Engineer: The target is a fibronectin type III domain-containing protein from a Deltaproteobacteria bacterium: MRSVIFVAILGLVAACGSEHGDAAAPPVAPTNLAVSNVGGGGHLTWKDNSDNEDHFMVLRKPMGGAYDDVATVDFNGTQYHDSSVVTGTTYVYQIMAMNSAGETTSNEVTFTP

The starting antibody Fv is: VH: EVQLVQSGAEVKKPGASVKVSCKASGYTFTSYFMYWVRQAPGQGLEWIGEIFISRGLKNFNEKFKSRATLTVDTSTSTAYLELSSLRSEDTAVYYCARKSRKDYWGQGTLVTVSS VL: DIQMTQSPSSLSASVGDRVTITCKASQNIYGELAWFQQKPGKAPKGLIYSASILQSGVPSRFSGSGSGTDFTLTISSLQPEDFATYYCQQLATGSRTFGQGTKVEIK

Computed backbone of the complex, before any changes:
Amino acid sequence: MRSVIFVAILGLVAACGSEHGDAAAPPVAPTNLAVSNVGGGGHLTWKDNSDNEDHFMVLRKPMGGAYDDVATVDFNGTQYHDSSVVTGTTYVYQIMAMNSAGETTSNEVTFTP
Amino acid sequence: EVQLVQSGAEVKKPGASVKVSCKASGYTFTSYFMYWVRQAPGQGLEWIGEIFISRGLKNFNEKFKSRATLTVDTSTSTAYLELSSLRSEDTAVYYCARKSRKDYWGQGTLVTVSS
Amino acid sequence: DIQMTQSPSSLSASVGDRVTITCKASQNIYGELAWFQQKPGKAPKGLIYSASILQSGVPSRFSGSGSGTDFTLTISSLQPEDFATYYCQQLATGSRTFGQGTKVEIK
Repeated sequence: MRSVIFVAILGLVAACGSEHGDAAAPPVAPTNLAVSNVGGGGHLTWKDNSDNEDHFMVLRKPMGGAYDDVATVDFNGTQYHDSSVVTGTTYVYQIMAMNSAGETTSNEVTFTP
Repeated sequence: EVQLVQSGAEVKKPGASVKVSCKASGYTFTSYFMYWVRQAPGQGLEWIGEIFISRGLKNFNEKFKSRATLTVDTSTSTAYLELSSLRSEDTAVYYCARKSRKDYWGQGTLVTVSS
Repeated sequence: DIQMTQSPSSLSASVGDRVTITCKASQNIYGELAWFQQKPGKAPKGLIYSASILQSGVPSRFSGSGSGTDFTLTISSLQPEDFATYYCQQLATGSRTFGQGTKVEIK
């Protein structure tokens, strides 16, 4: 009873929160991250499952390496084109949805240009 | 209430540096981009750079990359733009802005560079 | 760097007119474009991001469209408070380039 009411209240606040400042809850994670070869670059697409993210961060790592912050995408964005990849190198991508309350990450995808 | 309050007007000679401050309030300072833009008198907007404090991410317009420094002081929730090797064409109003689903802008800081 | 070219550089219009401003990118920016309004002596105000999404509190008479290289800001029925200068900005790369601006003046 108390937990259900608290969750419902947080959900409503999160849906309305960003007009004056900080978000009440993290974004719901993006899903369905996919990558295709477009012009020798990696073209990313994903499903935006939230209405309270401030940005998406494009995370990329070479296989076996550590993630770097490659780019930001504005809220409600669902795509990014990575023209900085090196032919023959295998990369792993992940999309992070972000607001002031936290961060959530998509599935990973692997791409060799 | 989200507010960005910038430092006062500056008059500088060519070759000097200027450091413009932008004090933030009403939000979690480290969780947003701080964006810097300038506008010379009678001219359009020119993006200088941005900083995302919690991740240490900085991006610069190539035009300014060698002369512009973006820093923050998280204890005072203050962002700084420093521009070195000033020239007369650096005379402009300098703005900070918080970029998110709703943007908030500082009031602007006039920097005048004259001999 | 990506160059952003606005057309026209200025225009004269009357209250109630439909106004269309275009912005052209020198290379594909997909949908990573914002529009700003600026009145004399004031800081810019964000209007549209991701080419077509209105910022909170922006009147529905403002709309944006386009993808790739060609983008449009439309004001469906110009109001007295809309006389201002309008800028596009690309956000696809780290250069974050503004267009040169379009001044909308009273006829």

How does it sit?

Analyst: All structures and effects of substitutions here are computed, not measured. Numbering is sequential along each chain. Heavy-chain CDR-H1 meets the target's G21, D22 and S100, while CDR-H2 lies on strands bearing M57, D69 and M98. CDR-H3 reaches the target's D51 to H55, D74 and F75. The light chain contacts the target's H43, T72, F75, Q79 and H81.

Engineer: The first trial is heavy-chain Y27K, in CDR-H1, where tyrosine grazes target G21 and D22. I claim it binds better. Do the predictions agree?

Analyst: They disagree; it is predicted worse. Lysine only brushes D22, and heavy-chain T28 and Y32 each lose a hydrogen bond. The ring may help position this loop.

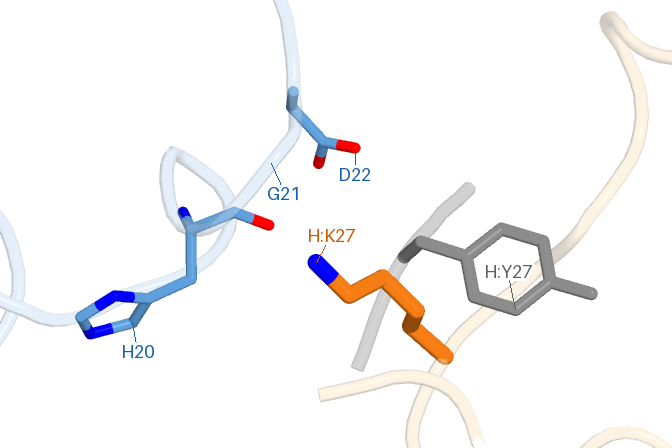
Heavy-chain Y27K near H20, G21 and D22, with the old side chain gray, the new orange and target residues blue. The close-ups each come from a single predicted structure, whose polar contacts are dashed; the text follows the consensus of the predictions, so the two can differ.

Engineer: Heavy-chain R101, in CDR-H3, salt-bridges target E53, hydrogen-bonds the D51 and E53 backbone, and rests against N52 and F75. Would ordering R101F give me a better binder?

Analyst: No, a far worse one is predicted, with no reliable pose. Phenylalanine offers neither charge nor side-chain hydrogen bonds, which this acidic loop probably needs.

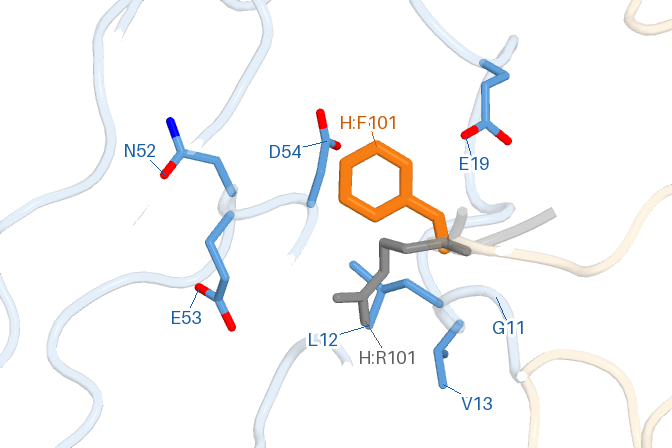
Heavy-chain R101F with target N52, E53 and D54.

Engineer: Heavy-chain L57, in CDR-H2, lies against target M57. Is L57D predicted to be better?

Analyst: No, predicted far worse, and its placement is uncertain. Aspartate likely sacrifices a hydrophobic contact and brings negative charge near target D69.

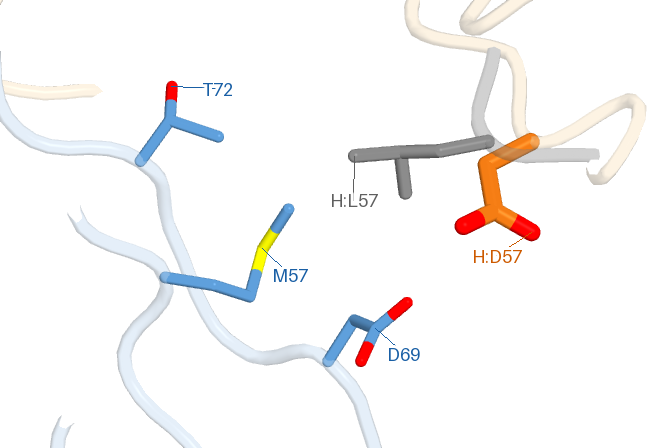
Heavy-chain L57D, overlaid on the earlier pose, with target M57, D69 and T72.

Engineer: Heavy-chain R98 skims target G21, and light-chain R96 hydrogen-bonds target T72. Suppose heavy-chain R98V/light-chain R96F binds better. Agree?

Analyst: Disagree; it is predicted far worse, without a dependable pose. Losing two positive charges against an acidic target may hurt, but neither substitution can be blamed individually.

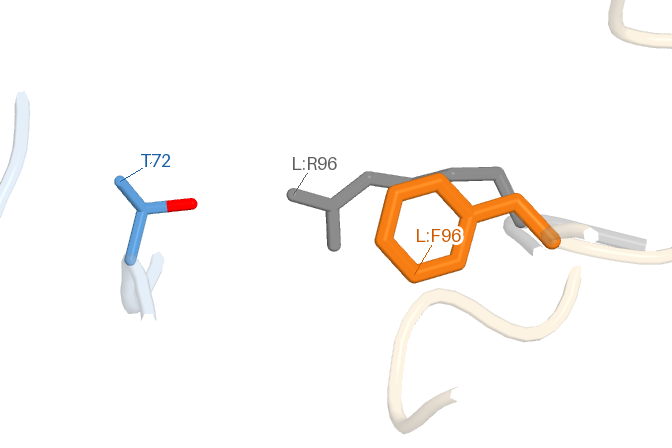
Light-chain R96F, overlaid on the earlier pose, with target T72.

Engineer: Heavy-chain Y27R replaces the tyrosine beside target G21 and D22. Would ordering it improve binding?

Analyst: No, weaker binding is predicted. Arginine contacts D22, but the pose shifts, and heavy-chain T28 and Y32 lose hydrogen bonds to D22 and G21. As with lysine, charge seems a poor replacement for the ring.

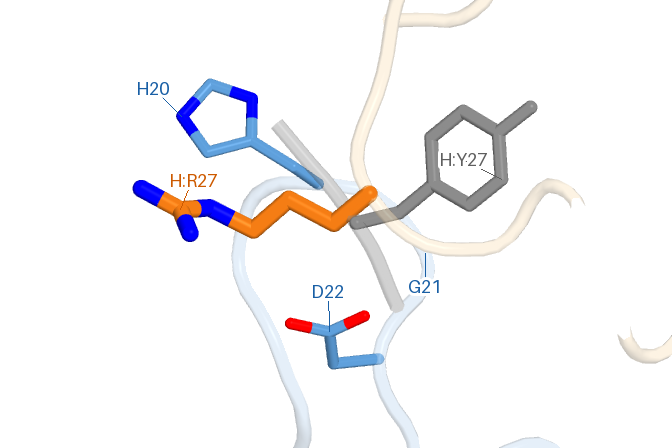
Heavy-chain Y27R with target H20, G21 and D22.

Engineer: In CDR-H2, heavy-chain F52 sits against target M98, and L57 against target M57. Is F52L/L57F predicted to be better?

Analyst: Yes, predicted better, and it becomes the working design. Heavy-chain L52 hardly reaches M98, but F57 spans target M57, D69 and T72. The ring plausibly covers these strands more fully, though the two substitutions share the credit.

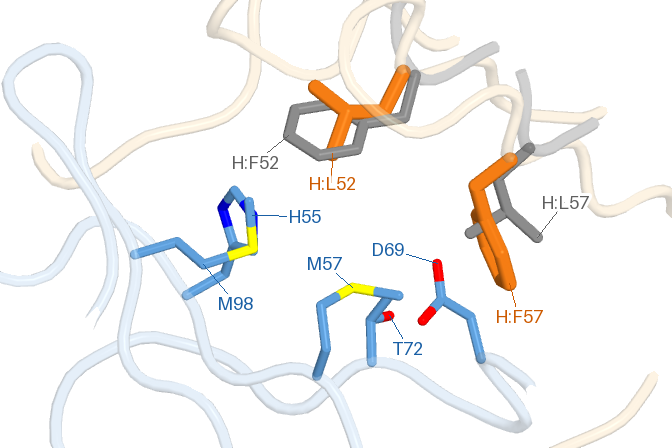
Heavy-chain F52L/L57F with target H55, M57, D69, T72 and M98.

Engineer: Light-chain G31, in CDR-L1, just reaches target Q79. My claim is that G31L beats the working design.

Analyst: Disagree; it is predicted about equal. Leucine also only grazes Q79, so its bulk apparently adds little.

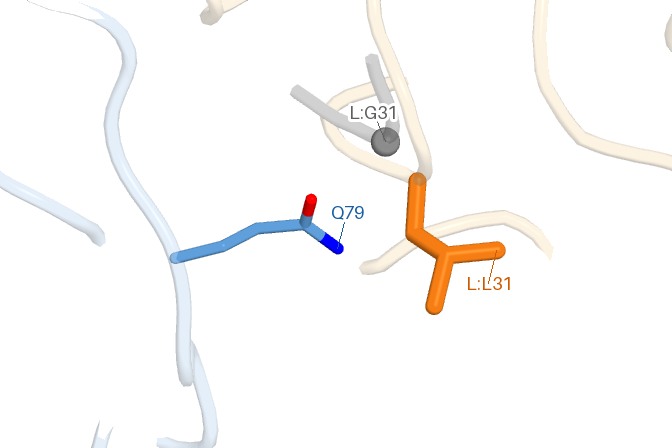
Light-chain G31L with target Q79.

Engineer: Heavy-chain T28 hydrogen-bonds target D22 through backbone and side chain; light-chain S50 skims target D74 to G77. Would heavy-chain T28F/light-chain S50N be a better order?

Analyst: No, the prediction is equivalent. Phenylalanine keeps the backbone bond and leans on D22, while asparagine bonds to the target's F75 backbone. Heavy-chain S100 loses its bond to target D54, so gains and losses may cancel.

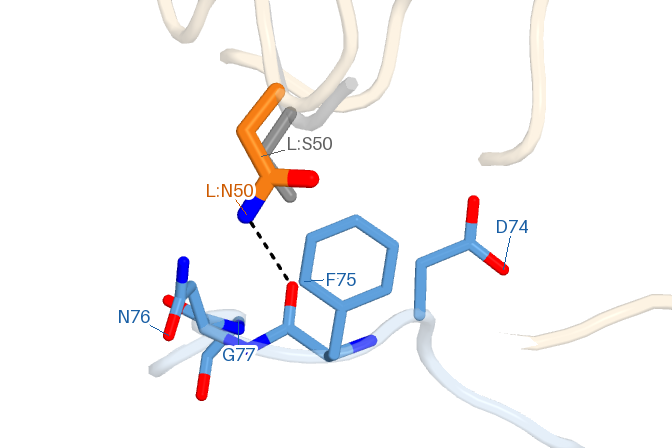
Light-chain S50N with target D74, F75, N76 and G77.

Engineer: Heavy-chain F33, in CDR-H1, rests on target H55 and T72. Is F33I predicted to bind better?

Analyst: Yes, predicted better, so it joins the working design. Isoleucine keeps both contacts. Heavy-chain E50 now hydrogen-bonds T72, L52 meets H55, and F57 reaches target V70, although light-chain Y30 loses target H81. The smaller side chain may let CDR-H2 settle closer.

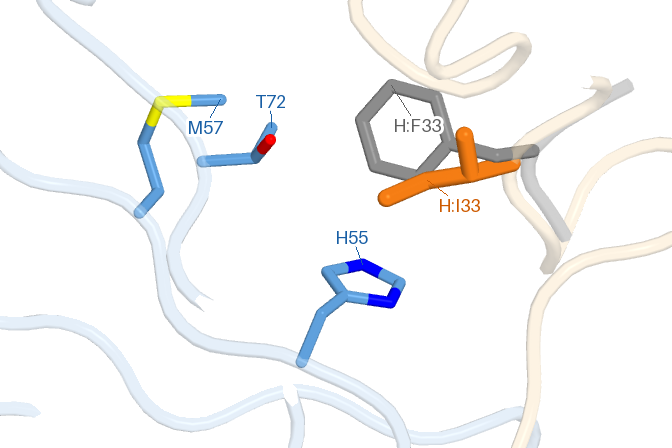
Heavy-chain F33I with target H55, M57 and T72.

Engineer: Heavy-chain K99 salt-bridges target D74, and light-chain I53 brushes target N76. I say heavy-chain K99R/light-chain I53N binds better. Agree?

Analyst: Disagree; it is modelled as about equal. Arginine keeps the bridge, probably serving as lysine does, and asparagine makes no lasting contact.

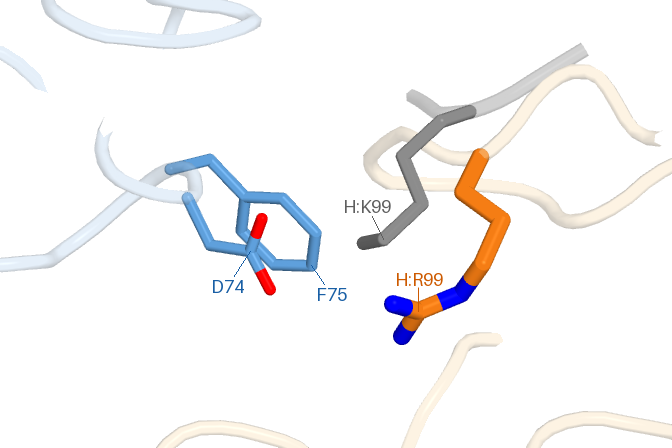
Heavy-chain K99R with target D74 and F75.

Engineer: Heavy-chain Y27 now only grazes target D22. Would ordering Y27W get me a better binder?

Analyst: No, an equivalent one is expected. Tryptophan lies against target H20. Its tolerance, unlike that of lysine or arginine earlier, suggests an aromatic ring suits this position.

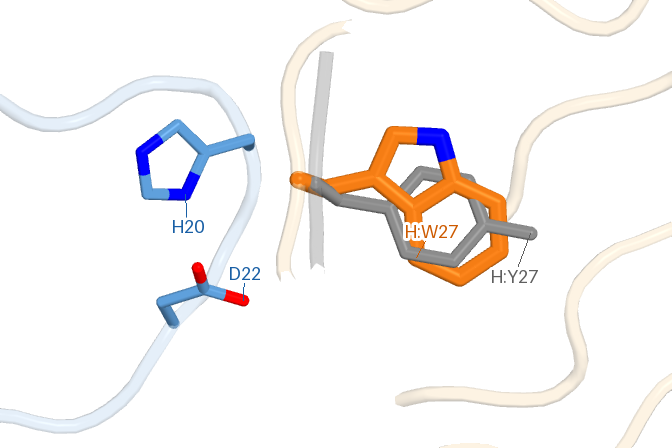
Heavy-chain Y27W with target H20 and D22.

Engineer: Heavy-chain G56, in CDR-H2, has no consistent target contact. Is G56N predicted better?

Analyst: No, predicted comparable. Asparagine finds no partner either, presumably being out of reach.

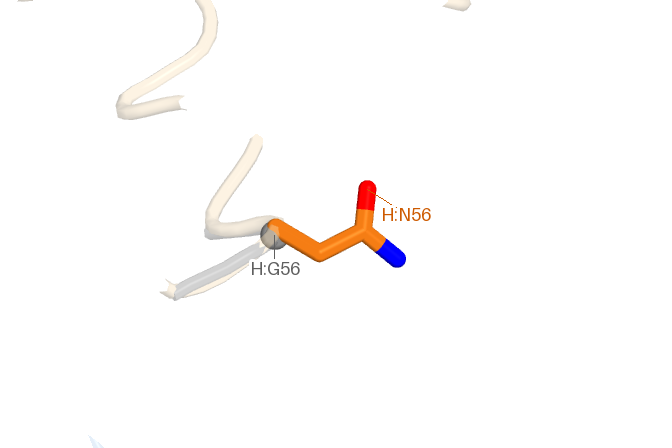
Heavy-chain G56N, with no target residue close enough to draw.

Engineer: Light-chain Y30 contacts target H43 and Q79. I claim Y30L is an improvement.

Analyst: The predictions put it about level. Leucine keeps Q79 and drops H43, suggesting that the H43 contact is dispensable.

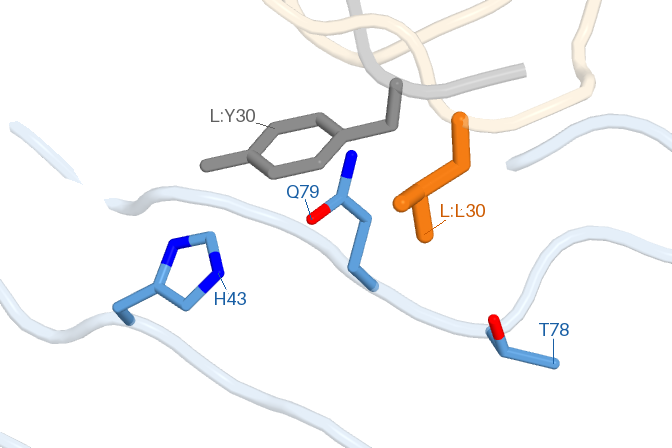
Light-chain Y30L with target H43, T78 and Q79.

Engineer: Heavy-chain F57 now covers target M57 and D69 through T72. Would ordering F57D give a better binder?

Analyst: No, a worse one is predicted. Aspartate retains only D69, placing like charges together, and heavy-chain L52 and R55 lose target M98. Repulsion and lost packing would explain both aspartate results here.

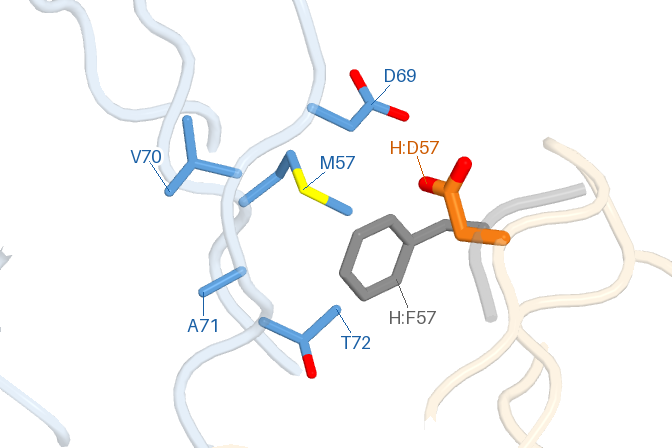
Heavy-chain F57D with target M57, D69, V70, A71 and T72.

Engineer: Heavy-chain I33 touches target H55 and T72, while light-chain I53 skims target N76. Is heavy-chain I33L/light-chain I53V predicted better?

Analyst: No, predicted comparable. Leucine keeps T72 but loses H55, and valine settles against N76. These conservative swaps seem simply to trade contacts.

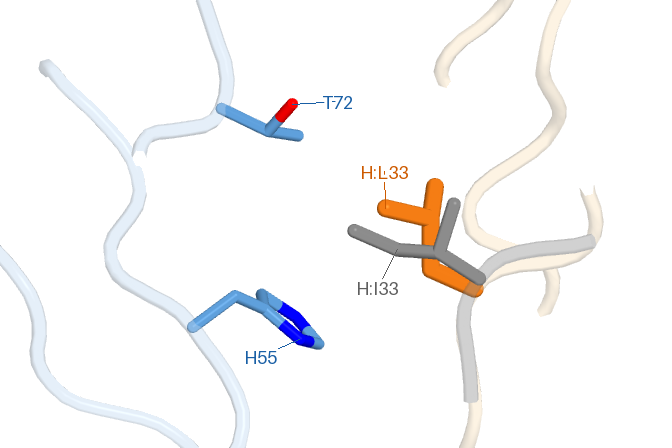
Heavy-chain I33L with target H55 and T72.

Engineer: Heavy-chain T28 hydrogen-bonds target D22. Heavy-chain Y32 bonds to target G21 and D22 and lies against D54 and S100. Say T28Y/Y32K binds better. Agree?

Analyst: Disagree; it is predicted worse. The new tyrosine contacts target D22 and S100, and lysine salt-bridges D54, but both positions lose their hydrogen bonds to the G21–D22 loop. The bridge probably cannot replace that network, though neither substitution is isolated.

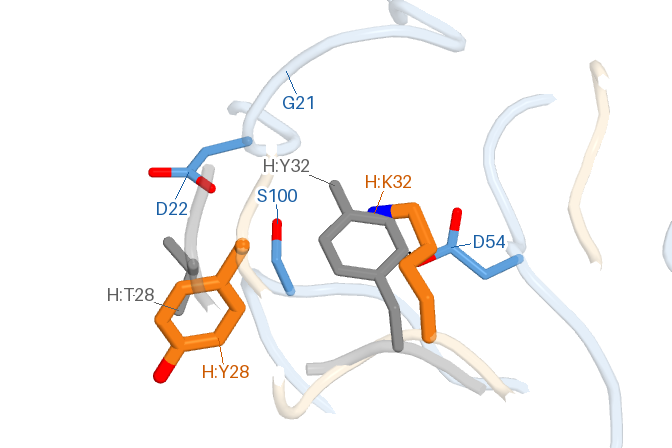
Heavy-chain T28Y/Y32K with target G21, D22, D54 and S100.

Engineer: Light-chain I53 lightly touches target N76. Would ordering I53N alone improve binding?

Analyst: No, equivalent binding is expected. Asparagine also just brushes N76, so this CDR-L2 position appears peripheral.

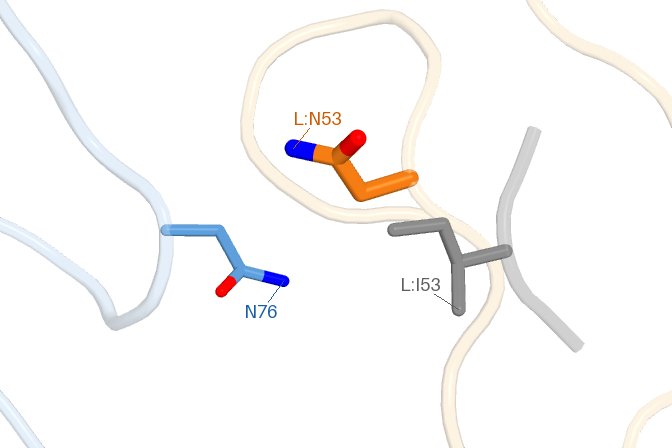
Light-chain I53N with target N76.

Engineer: Target D74 takes a salt bridge from heavy-chain K99 and packing from light-chain L91. Is heavy-chain K99R/light-chain L91I predicted better?

Analyst: No, predicted comparable. Both new residues only graze D74, while heavy-chain S100 regains its bond to target D54. That may compensate, but the contacts do not settle it.

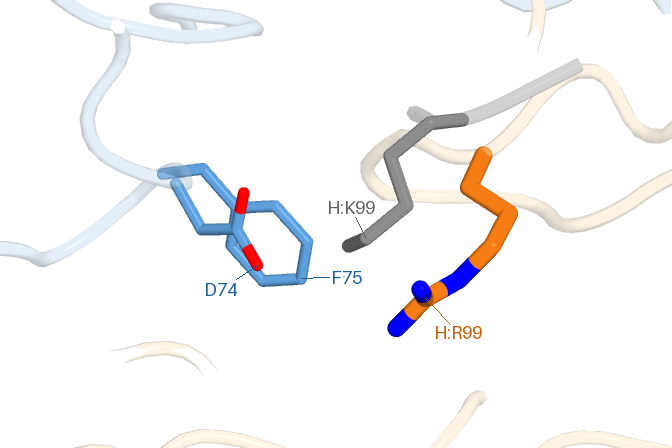
Heavy-chain K99R with target D74 and F75.

Engineer: Which design comes out best overall?

Analyst: Heavy-chain F33I/F52L/L57F with the original light chain. It is predicted to bind far better than the start, with a confidently modelled interface: VH: EVQLVQSGAEVKKPGASVKVSCKASGYTFTSYIMYWVRQAPGQGLEWIGEILISRGFKNFNEKFKSRATLTVDTSTSTAYLELSSLRSEDTAVYYCARKSRKDYWGQGTLVTVSS VL: DIQMTQSPSSLSASVGDRVTITCKASQNIYGELAWFQQKPGKAPKGLIYSASILQSGVPSRFSGSGSGTDFTLTISSLQPEDFATYYCQQLATGSRTFGQGTKVEIK

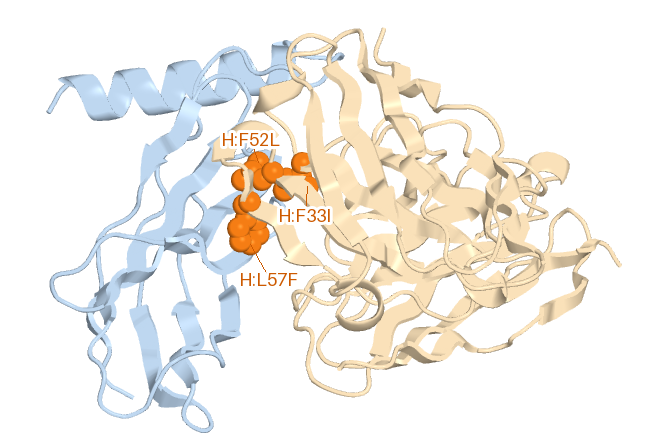
The final complex, target pale blue and binder pale orange, with side chains that differ from the start as orange spheres.

Engineer: What does this target want from a binder?

Analyst: The predictions favor hydrophobic cover over the target's H55, M57, V70 to T72 and M98: an aliphatic residue at heavy-chain 33, with leucine at 52 paired with phenylalanine at 57. Around that patch, they favor arginine at heavy-chain 101 for the target's D51 to E53 loop, and hydrogen bonds from heavy-chain Y32 to target G21 and D22. Heavy-chain 27 prefers an aromatic ring, and heavy-chain 99 accepts lysine or arginine near target D74. Heavy-chain 56 and light-chain 30, 31 and 53 tolerate the changes tried without gain.

The predictions argue against aspartate at heavy-chain 57, positive charge at heavy-chain 27, phenylalanine at heavy-chain 101, and the heavy-chain T28Y/Y32K pair. They also disfavor making heavy-chain R98 and light-chain R96 hydrophobic together.